Mutating an antibody Fv against BolA-like protein 3

An aspartate on a helix marked the binding site on BolA-like protein 3 from Ascaridoidea, an acidic point on a surface rich in lysine and arginine. An antibody Fv facing this site was mutated one residue at a time, and each variant was compared with the working design, the best obtained so far. All structures and binding outcomes here were computed, and none was measured.

Target sequence: MLRLRLPRLLTANAHRALCSARSQTEGEKRITKLLQKRFPNATTIDVMDVSSGCGSMYQIVVECDDFKGLPKVRQHRMVTDTLKEEIASMHGVVVETSTPK

Starting Fv: VH: EVQLVQSGAEVKKPGESLKISCKGSGYTFTDYWIGWVRQMPGKGLEWMGMIFPGDSNTYYSEKFKVQVTISADKSISTAYLQWSSLKASDTAMYYCARRNPELYNALDYWGQGTLVTVSS VL: DIVMTQTPLSLSVTPGQPASISCRSSQSDDDDDVFPDLHWYLQKPGQSPQLLIYEISNRFSGVPDRFSGSGSGTDFTLKISRVEAEDVGVYYCMQLFPYNYTFGQGTKVEIK

The two are predicted to dock like this:
């Protein structure tokens, strides 16, 4: 049983180094474009395949003013509704939402 | 149930100040952006800007950025549009509207409008 | 920035006949950057605008099913399958680009 426990990238340098070491997968690009379309005001959209490129598990971060005033469950639903068809083919997804400072 | 009620019509002279209001009810006022839209006589709709009353974060369209001030008083569920010095070209109908991010940022409810007449 | 162009600007319709209104967005040179949060509003004579269609094709609450929206890319269409007297007014498309809304010029629909 494979448990994917990826370290959270807490510094810009560490995160940038990981992104530079590999190109985005087609799944990452597709999900990013869908979220950019749904959240044109987003200040951050980060999509990471955490299943080593298999497309079965993703970590998704969306930072957007559209989330102001909404409880977390409704913020997450806006993201998951946008990705309804893509999520149907995943084993798991982690969604993190926030408002810009 | 959701209502946006605007202050009454105004007749002003050039150079005077003005503050018009938009009171929201039937929902949690601080949870939604309120936008302002201008309609000059016989013309179409123009976006002016918006405010999030919960934290007073405010955005202006480039055209109106220095011409008006948008503000809110969340204690009375009211947004404001304000001029420090009116011009005859400010004669128009002004609408407030609620922005709904769950409806893809559509303006789902609108105030009845405030007619501002600036006679020269 | 973005310009929304509606055609026709005026439309005279016999009651019970269909009507079609087109809306075209100007976009950047790269079609991949077009984000069409495209909405339709109706302003009846003497009234505030009201939301009809949000996000291209979704009818807002209380909007009759004779109204439908479609489109993709930069080209969008509002259709009224059978125009009724209460459908008279000015129809606007609107597109969002971060924190900034752009309305089309409006299409005046009249009954002849």
């Amino acid at each position: 049983m494979l448990r994917l426990r990826l370290p959270r990238l807490l510094t810009a340098n560490a995160h940038r180094a990981l992104c530079s070491a590999r190109s985005q997968t087609e799944g990452e690009k597709r999900i990013t474009k869908l979220l950019q379309k749904r959240f044109p005001n987003a200040t951050t959209i980060d999509v990471m395949d955490v299943s080593s490129g298999c497309g079965s598990m993703y970590q998704i971060v969306v930072e957007c003013d559209d989330f102001k005033g909404l409880p977390k469950v409704r913020q997450h639903r806006m993201v998951t509704d946008t990705l309804k068809e893509e999520i149907a083919s995943m084993h798991g997804v982690v969604v993190e939402t926030s408002t810009p400072k | 149930e959701v209502q946006l009620v605007q202050s009454g019509a105004e007749v002003k002279k050039p150079g005077e100040s003005l503050k018009i209001s938009c009171k929201g009810s039937g929902y949690t006022f601080t949870d939604y952006w309120i936008g302002w839209v201008r309609q000059m006589p016989g013309k179409g709709l123009e976006w002016m800007g918006m405010i999030f009353p919960g934290d007073s974060n405010t955005y202006y369209s480039e055209k109106f950025k220095v011409q008006v001030t948008i503000s809110a008083d969340k204690s009375i569920s009211t947004a404001y549009l304000q001029w420090s010095s009116l011009k005859a070209s400010d004669t128009a109908m002004y609408y407030c509207a609620r922005r709904n991010p769950e409806l893809y940022n559509a303006l789902d409810y609108w105030g009845q409008g405030t007619l501002v007449t600036v006679s020269s | 920035d973005i310009v929304m162009t509606q055609t026709p600007l005026s439309l005279s319709v016999t009651p019970g006949q269909p009507a079609s209104i087109s809306c075209r967005s100007s976009q950047s040179d790269d079609d991949d950057d077009v984000f069409p949060d495209l909405h339709w509003y109706l302003q009846k004579p003497g009234q505030s605008p009201q939301l009809l269609i949000y996000e291209i094709s979704n009818r807002f609450s209380g909007v009759p099913d004779r109204f439908s929206g479609s489109g993709s890319g930069t080209d969008f269409t509002l259709k009224i399958s059978r125009v009724e007297a209460e459908d008279v007014g000015v129809y606007y498309c609107m597109q969002l680009f971060p924190y900034n809304y752009t309305f089309g010029q409006g299409t005046k629909v009249e009954i002849k």

Residues are numbered sequentially along each chain, not by an antibody convention, and those of the antibody are labelled heavy or light.

(1) Following the introduction of leucine in place of heavy Pro101, predicted binding was greatly reduced. In CDR-H3, the proline had rested against target Asp66 and made a backbone hydrogen bond to target Arg38. The variant could not be placed reliably on the target, so the rigid ring may have been holding the loop in shape.

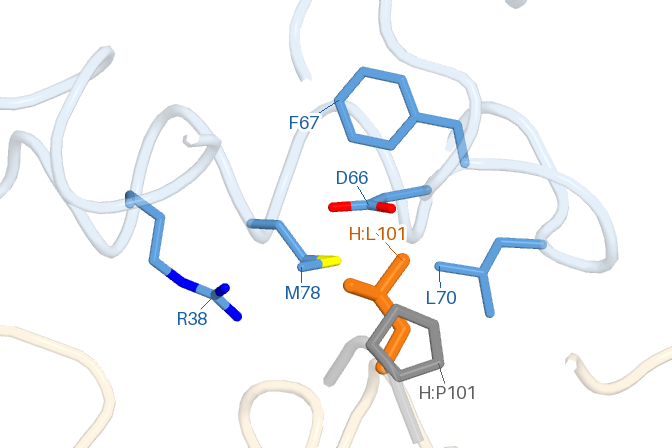
Leucine (orange) in place of heavy Pro101 (gray), with target Arg38, Asp66, Phe67, Leu70 and Met78 (blue). The close-ups each come from a single predicted structure, whose polar contacts are dashed; only those that persist from model to model count as bonds in the text.

(2) Versus the working design, the variant with leucine in place of heavy Phe52 was predicted to be much the weaker binder. This CDR-H2 phenylalanine had lain against target Lys68, and without it no dependable binding arrangement emerged. A flat ring probably supported the lysine's hydrocarbon stem better than a branched side chain could.

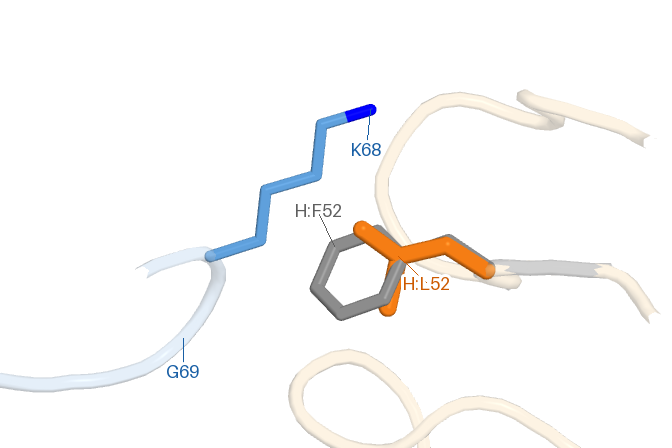
Leucine in place of heavy Phe52, overlaid on the earlier design's pose, with target Lys68 and Gly69.

(3) The computed outcome of glycine in place of heavy Asn105 was a gain in binding. The CDR-H3 asparagine had hydrogen-bonded to target Asp66, whereas glycine made no lasting contact. The contacts did not explain the gain, though glycine may have given the loop room or flexibility. This became the working design.

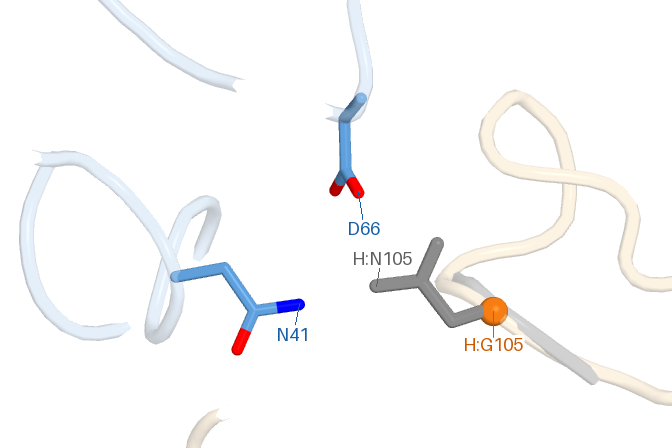
Glycine in place of heavy Asn105, with target Asn41 and Asp66.

(4) With aspartate in place of heavy Tyr104, modelled binding was reduced. The aspartate kept this CDR-H3 position against target Arg38 and added a salt bridge to it, but light Tyr99 lost its packing against target Asp65. The new charge pair apparently did not make up for the ring.

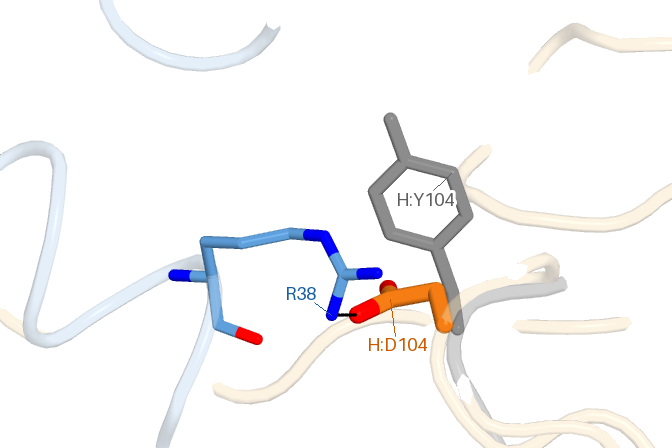
Aspartate in place of heavy Tyr104, with target Arg38.

(5) The design with glutamate in place of heavy Asn57 was expected to bind more weakly than the working design. The CDR-H2 asparagine had only grazed target Asp65 and Lys68. Glutamate formed salt bridges with target Lys68 and Lys101 but brought its negative charge near Asp65. Light Leu96 also lost contact with target Pro40, and light Tyr99 its hydrogen bond to the backbone of target Asn41. These costs may have outweighed both bridges.

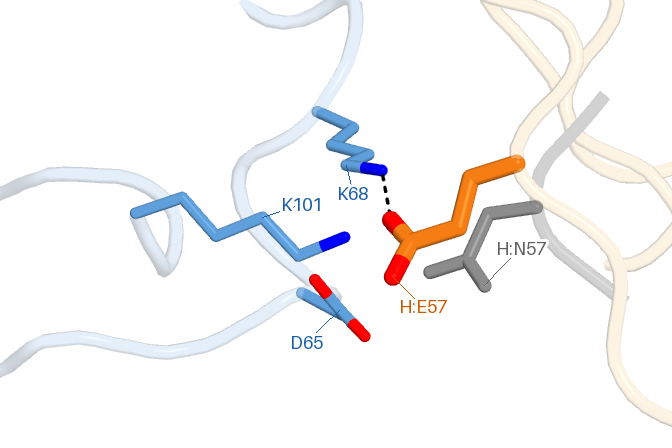
Glutamate in place of heavy Asn57, with target Asp65, Lys68 and Lys101.

(6) The predicted result of arginine in place of light Leu96 was a gain in binding. This CDR-L3 position still packed against target Pro40, but now also hydrogen-bonded to target Asn41 and formed a salt bridge with target Asp66, which presumably offset the like charge of target Arg38 nearby. The Fv shifted, so that light Pro98 reached Asn41 while light Tyr99 lost its backbone hydrogen bond there. The mutation was carried forward.

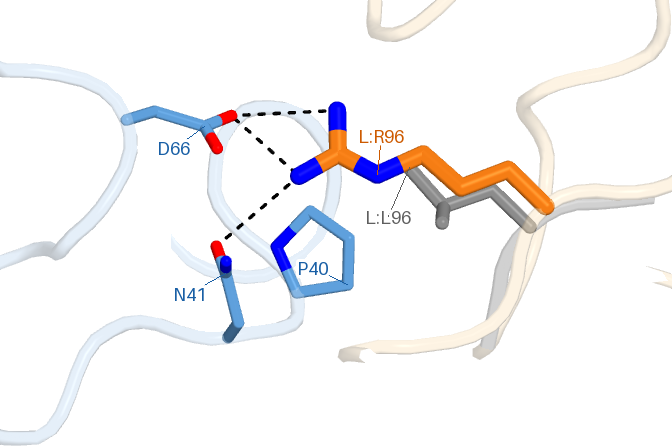
Arginine in place of light Leu96, with target Pro40, Asn41 and Asp66.

(7) After tyrosine was put in place of heavy Asn57, computed binding was reduced. Both residues merely brushed target Asp65 and Lys68, leaving the loss unexplained by contacts. Since glutamate had also done worse, the position may have been intolerant of larger side chains.

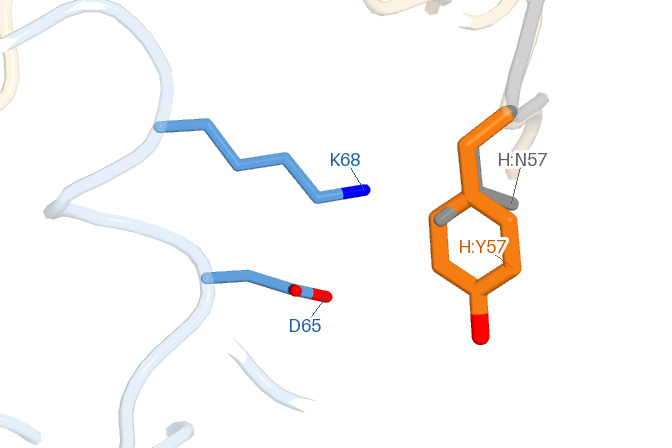
Tyrosine in place of heavy Asn57, with target Asp65 and Lys68.

(8) Versus the working design, the variant with serine in place of light Asp37 was predicted to be the stronger binder. The CDR-L1 aspartate had made glancing contact with target Lys37, Arg38 and Pro40, and serine only with Lys37. No new bond accounted for the gain, but a small neutral residue may have been easier to shield from water. The serine was kept.

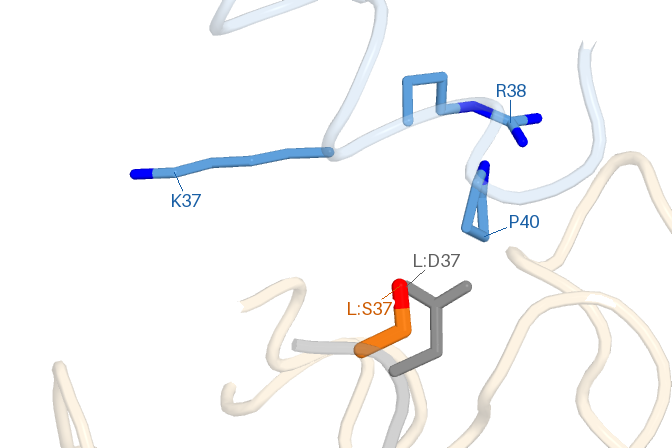
Serine in place of light Asp37, with target Lys37, Arg38 and Pro40.

(9) The modelled outcome of histidine in place of heavy Tyr104 was no real change in binding. Histidine lay against target Arg38 as tyrosine had, suggesting that a smaller ring could serve. The working design retained tyrosine.

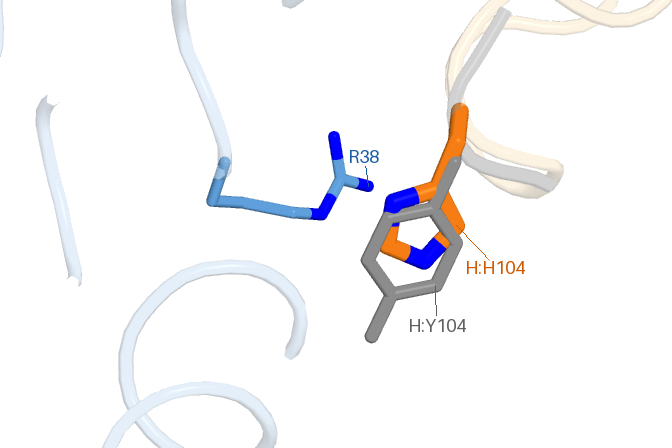
Histidine in place of heavy Tyr104, with target Arg38.

(10) With lysine in place of light Pro98, predicted binding fell sharply. The CDR-L3 proline had fitted against target Pro40 and Asn41, whereas lysine met only Pro40. A long, flexible side chain probably sacrificed both the close fit and proline's restraint on the loop.

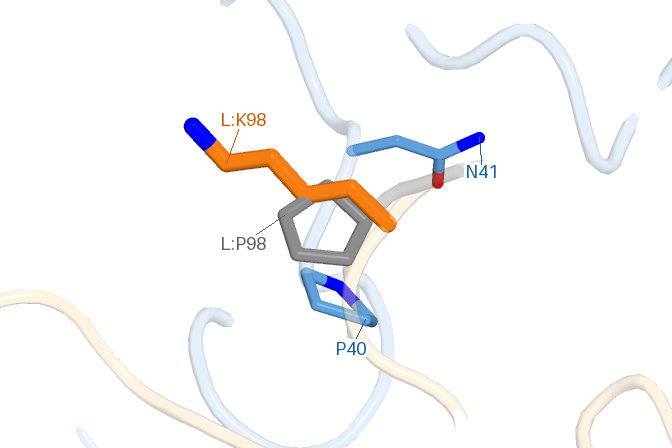
Lysine in place of light Pro98, with target Pro40 and Asn41.

(11) The variant with tryptophan in place of light Tyr99 was expected to bind about as well as the working design. Tryptophan preserved this CDR-L3 position's packing against target Asn41 and Asp65. Its hydrogen bond to Asp65 was lost, but heavy Tyr59 gained one, perhaps in compensation. The mutation was not adopted.

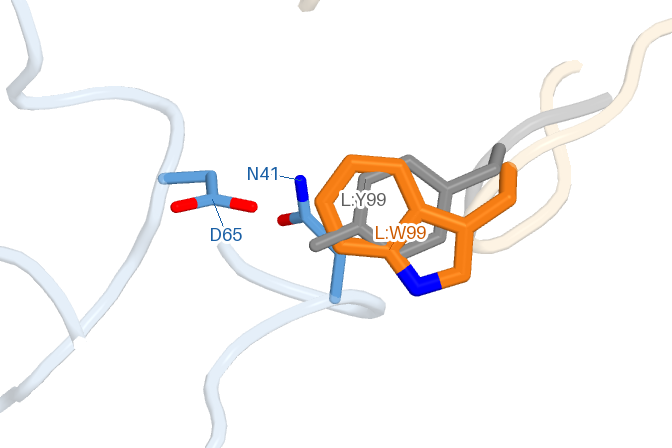
Tryptophan in place of light Tyr99, with target Asn41 and Asp65.

(12) Glutamine in place of light Phe35 produced no real change in computed binding. The CDR-L1 ring had covered target Gln36 and Pro40, while glutamine leaned on target Lys37 instead. The exchange seemed roughly even, and phenylalanine stayed.

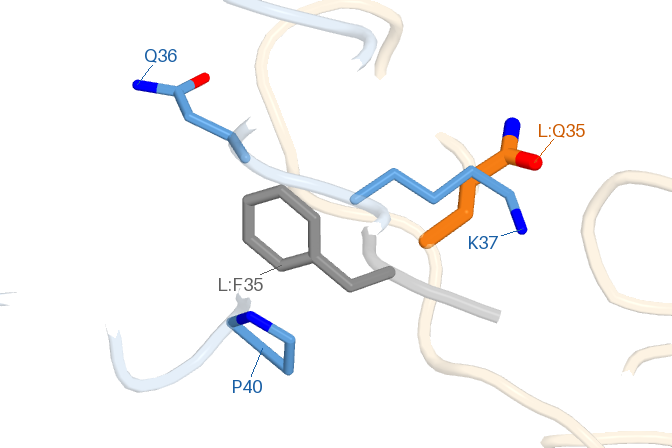
Glutamine in place of light Phe35, with target Gln36, Lys37 and Pro40.

(13) Following the introduction of phenylalanine in place of heavy Tyr104, predicted binding was essentially unaltered, and tyrosine was retained. The ring still met target Arg38. Together with the histidine and aspartate designs, this implied that a flat face against the arginine mattered more than the hydroxyl.

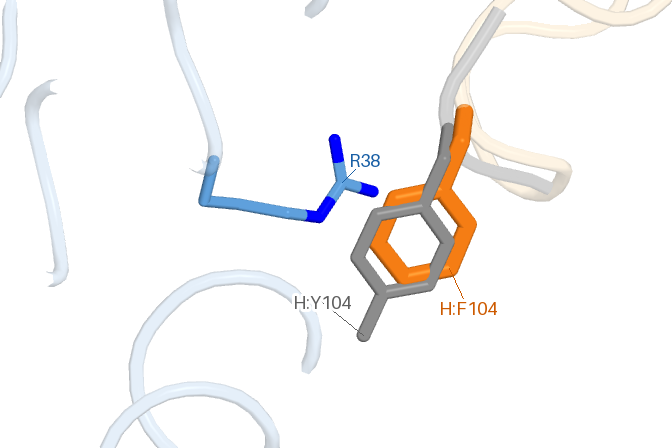
Phenylalanine in place of heavy Tyr104, with target Arg38.

(14) Against the working design, the variant with methionine in place of light Arg96 was modelled as the weaker binder. Like the original leucine, methionine touched target Pro40 without bonding to target Asn41 or Asp66. Light Tyr99 regained its backbone hydrogen bond to Asn41, and light Pro98 lost its contact there. Arginine's advantage therefore seemed to lie in its charged, hydrogen-bonding tip.

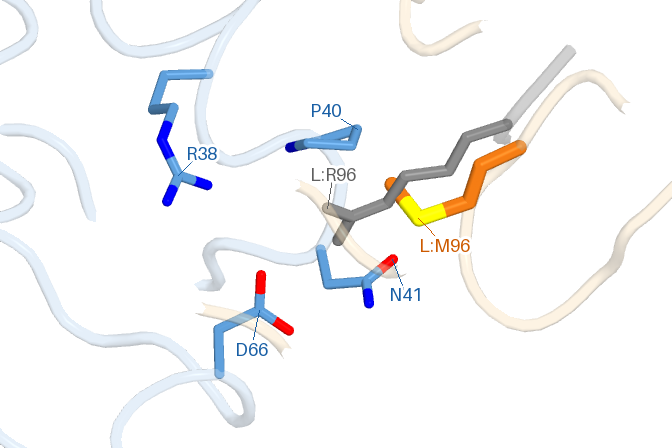
Methionine in place of light Arg96, with target Arg38, Pro40, Asn41 and Asp66.

(15) The predicted outcome of lysine in place of light Tyr99 was a loss of binding. Tyrosine had engaged target Asn41 and Asp65, but lysine held no stable contact, despite a charge complementary to the aspartate. Light Pro98 also parted from Asn41. Heavy Tyr59 gained a hydrogen bond to Asp65, as it had with tryptophan, so the missing aromatic packing was the likely cause.

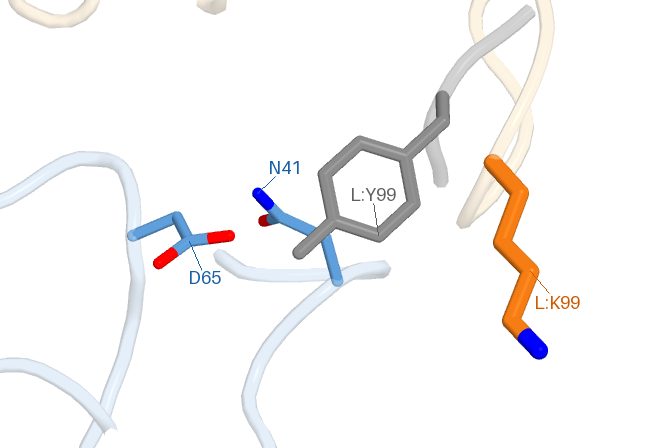
Lysine in place of light Tyr99, with target Asn41 and Asp65.

(16) With threonine in place of light Phe35, modelled binding was about the same. Threonine gave up the packing against target Gln36 and Pro40 and only skimmed target Lys37, suggesting that those contacts contributed little. The working design was left unchanged.

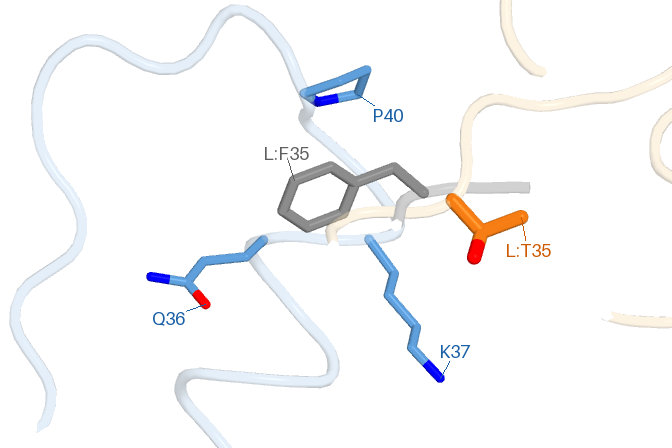
Threonine in place of light Phe35, with target Gln36, Lys37 and Pro40.

(17) Versus the working design, the variant with asparagine back in place of heavy Gly105 was predicted to be far weaker in binding. Asparagine recovered its hydrogen bond to target Asp66, and light Pro98 gained a backbone hydrogen bond to target Asn41, but light Arg96 lost its salt bridge to Asp66. Asparagine and arginine appeared to compete for the aspartate. That could be only part of the explanation, since glycine had been favored before the arginine was present.

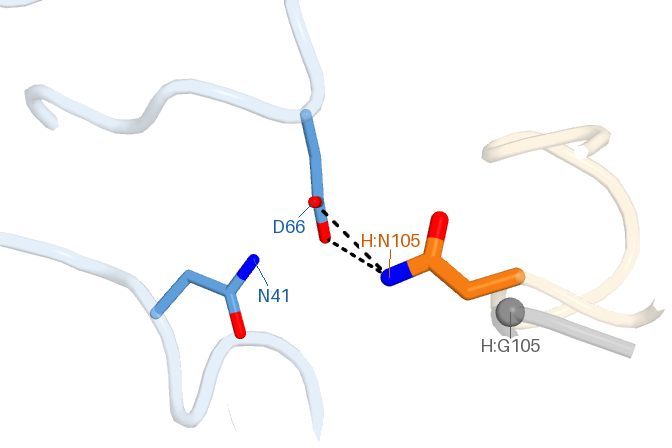
Asparagine in place of heavy Gly105, with target Asn41 and Asp66.

The best design overall was that of paragraph 8, with glycine in place of heavy Asn105, arginine in place of light Leu96 and serine in place of light Asp37. It was predicted to bind far better than the starting Fv, and its interface was modelled with confidence.

Final Fv: VH: EVQLVQSGAEVKKPGESLKISCKGSGYTFTDYWIGWVRQMPGKGLEWMGMIFPGDSNTYYSEKFKVQVTISADKSISTAYLQWSSLKASDTAMYYCARRNPELYGALDYWGQGTLVTVSS VL: DIVMTQTPLSLSVTPGQPASISCRSSQSDDDDDVFPSLHWYLQKPGQSPQLLIYEISNRFSGVPDRFSGSGSGTDFTLKISRVEAEDVGVYYCMQRFPYNYTFGQGTKVEIK

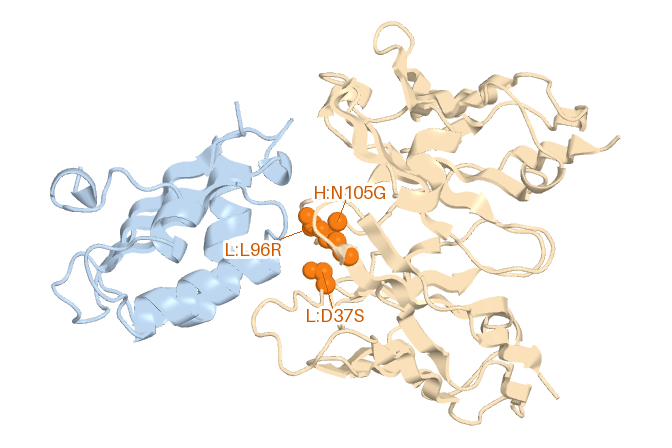
The final complex, with the target pale blue, the Fv pale orange and the mutated side chains as orange spheres.

The predictions favored a binder organized around target Asp66, with salt bridges from heavy Arg99 and light Arg96 and a glycine at heavy 105. They also favored proline at heavy 101 and light 98, phenylalanine at heavy 52 against target Lys68, and aromatic rings at heavy 104 against target Arg38 and at light 99 against target Asn41 and Asp65. Serine was preferred to aspartate at light 37, while light 35 tolerated varied side chains. Heavy Asp55, heavy Glu102 and light Asp32 paired with target Lys68, Arg74 and Lys33, respectively, although no mutation tested their worth.

By the same predictions, the things to avoid were replacing either proline, enlarging heavy 57, restoring asparagine at heavy 105, and trading the ring at heavy 104 or light 99 for a charge. An added salt bridge accompanied better predicted binding only where it reached target Asp66.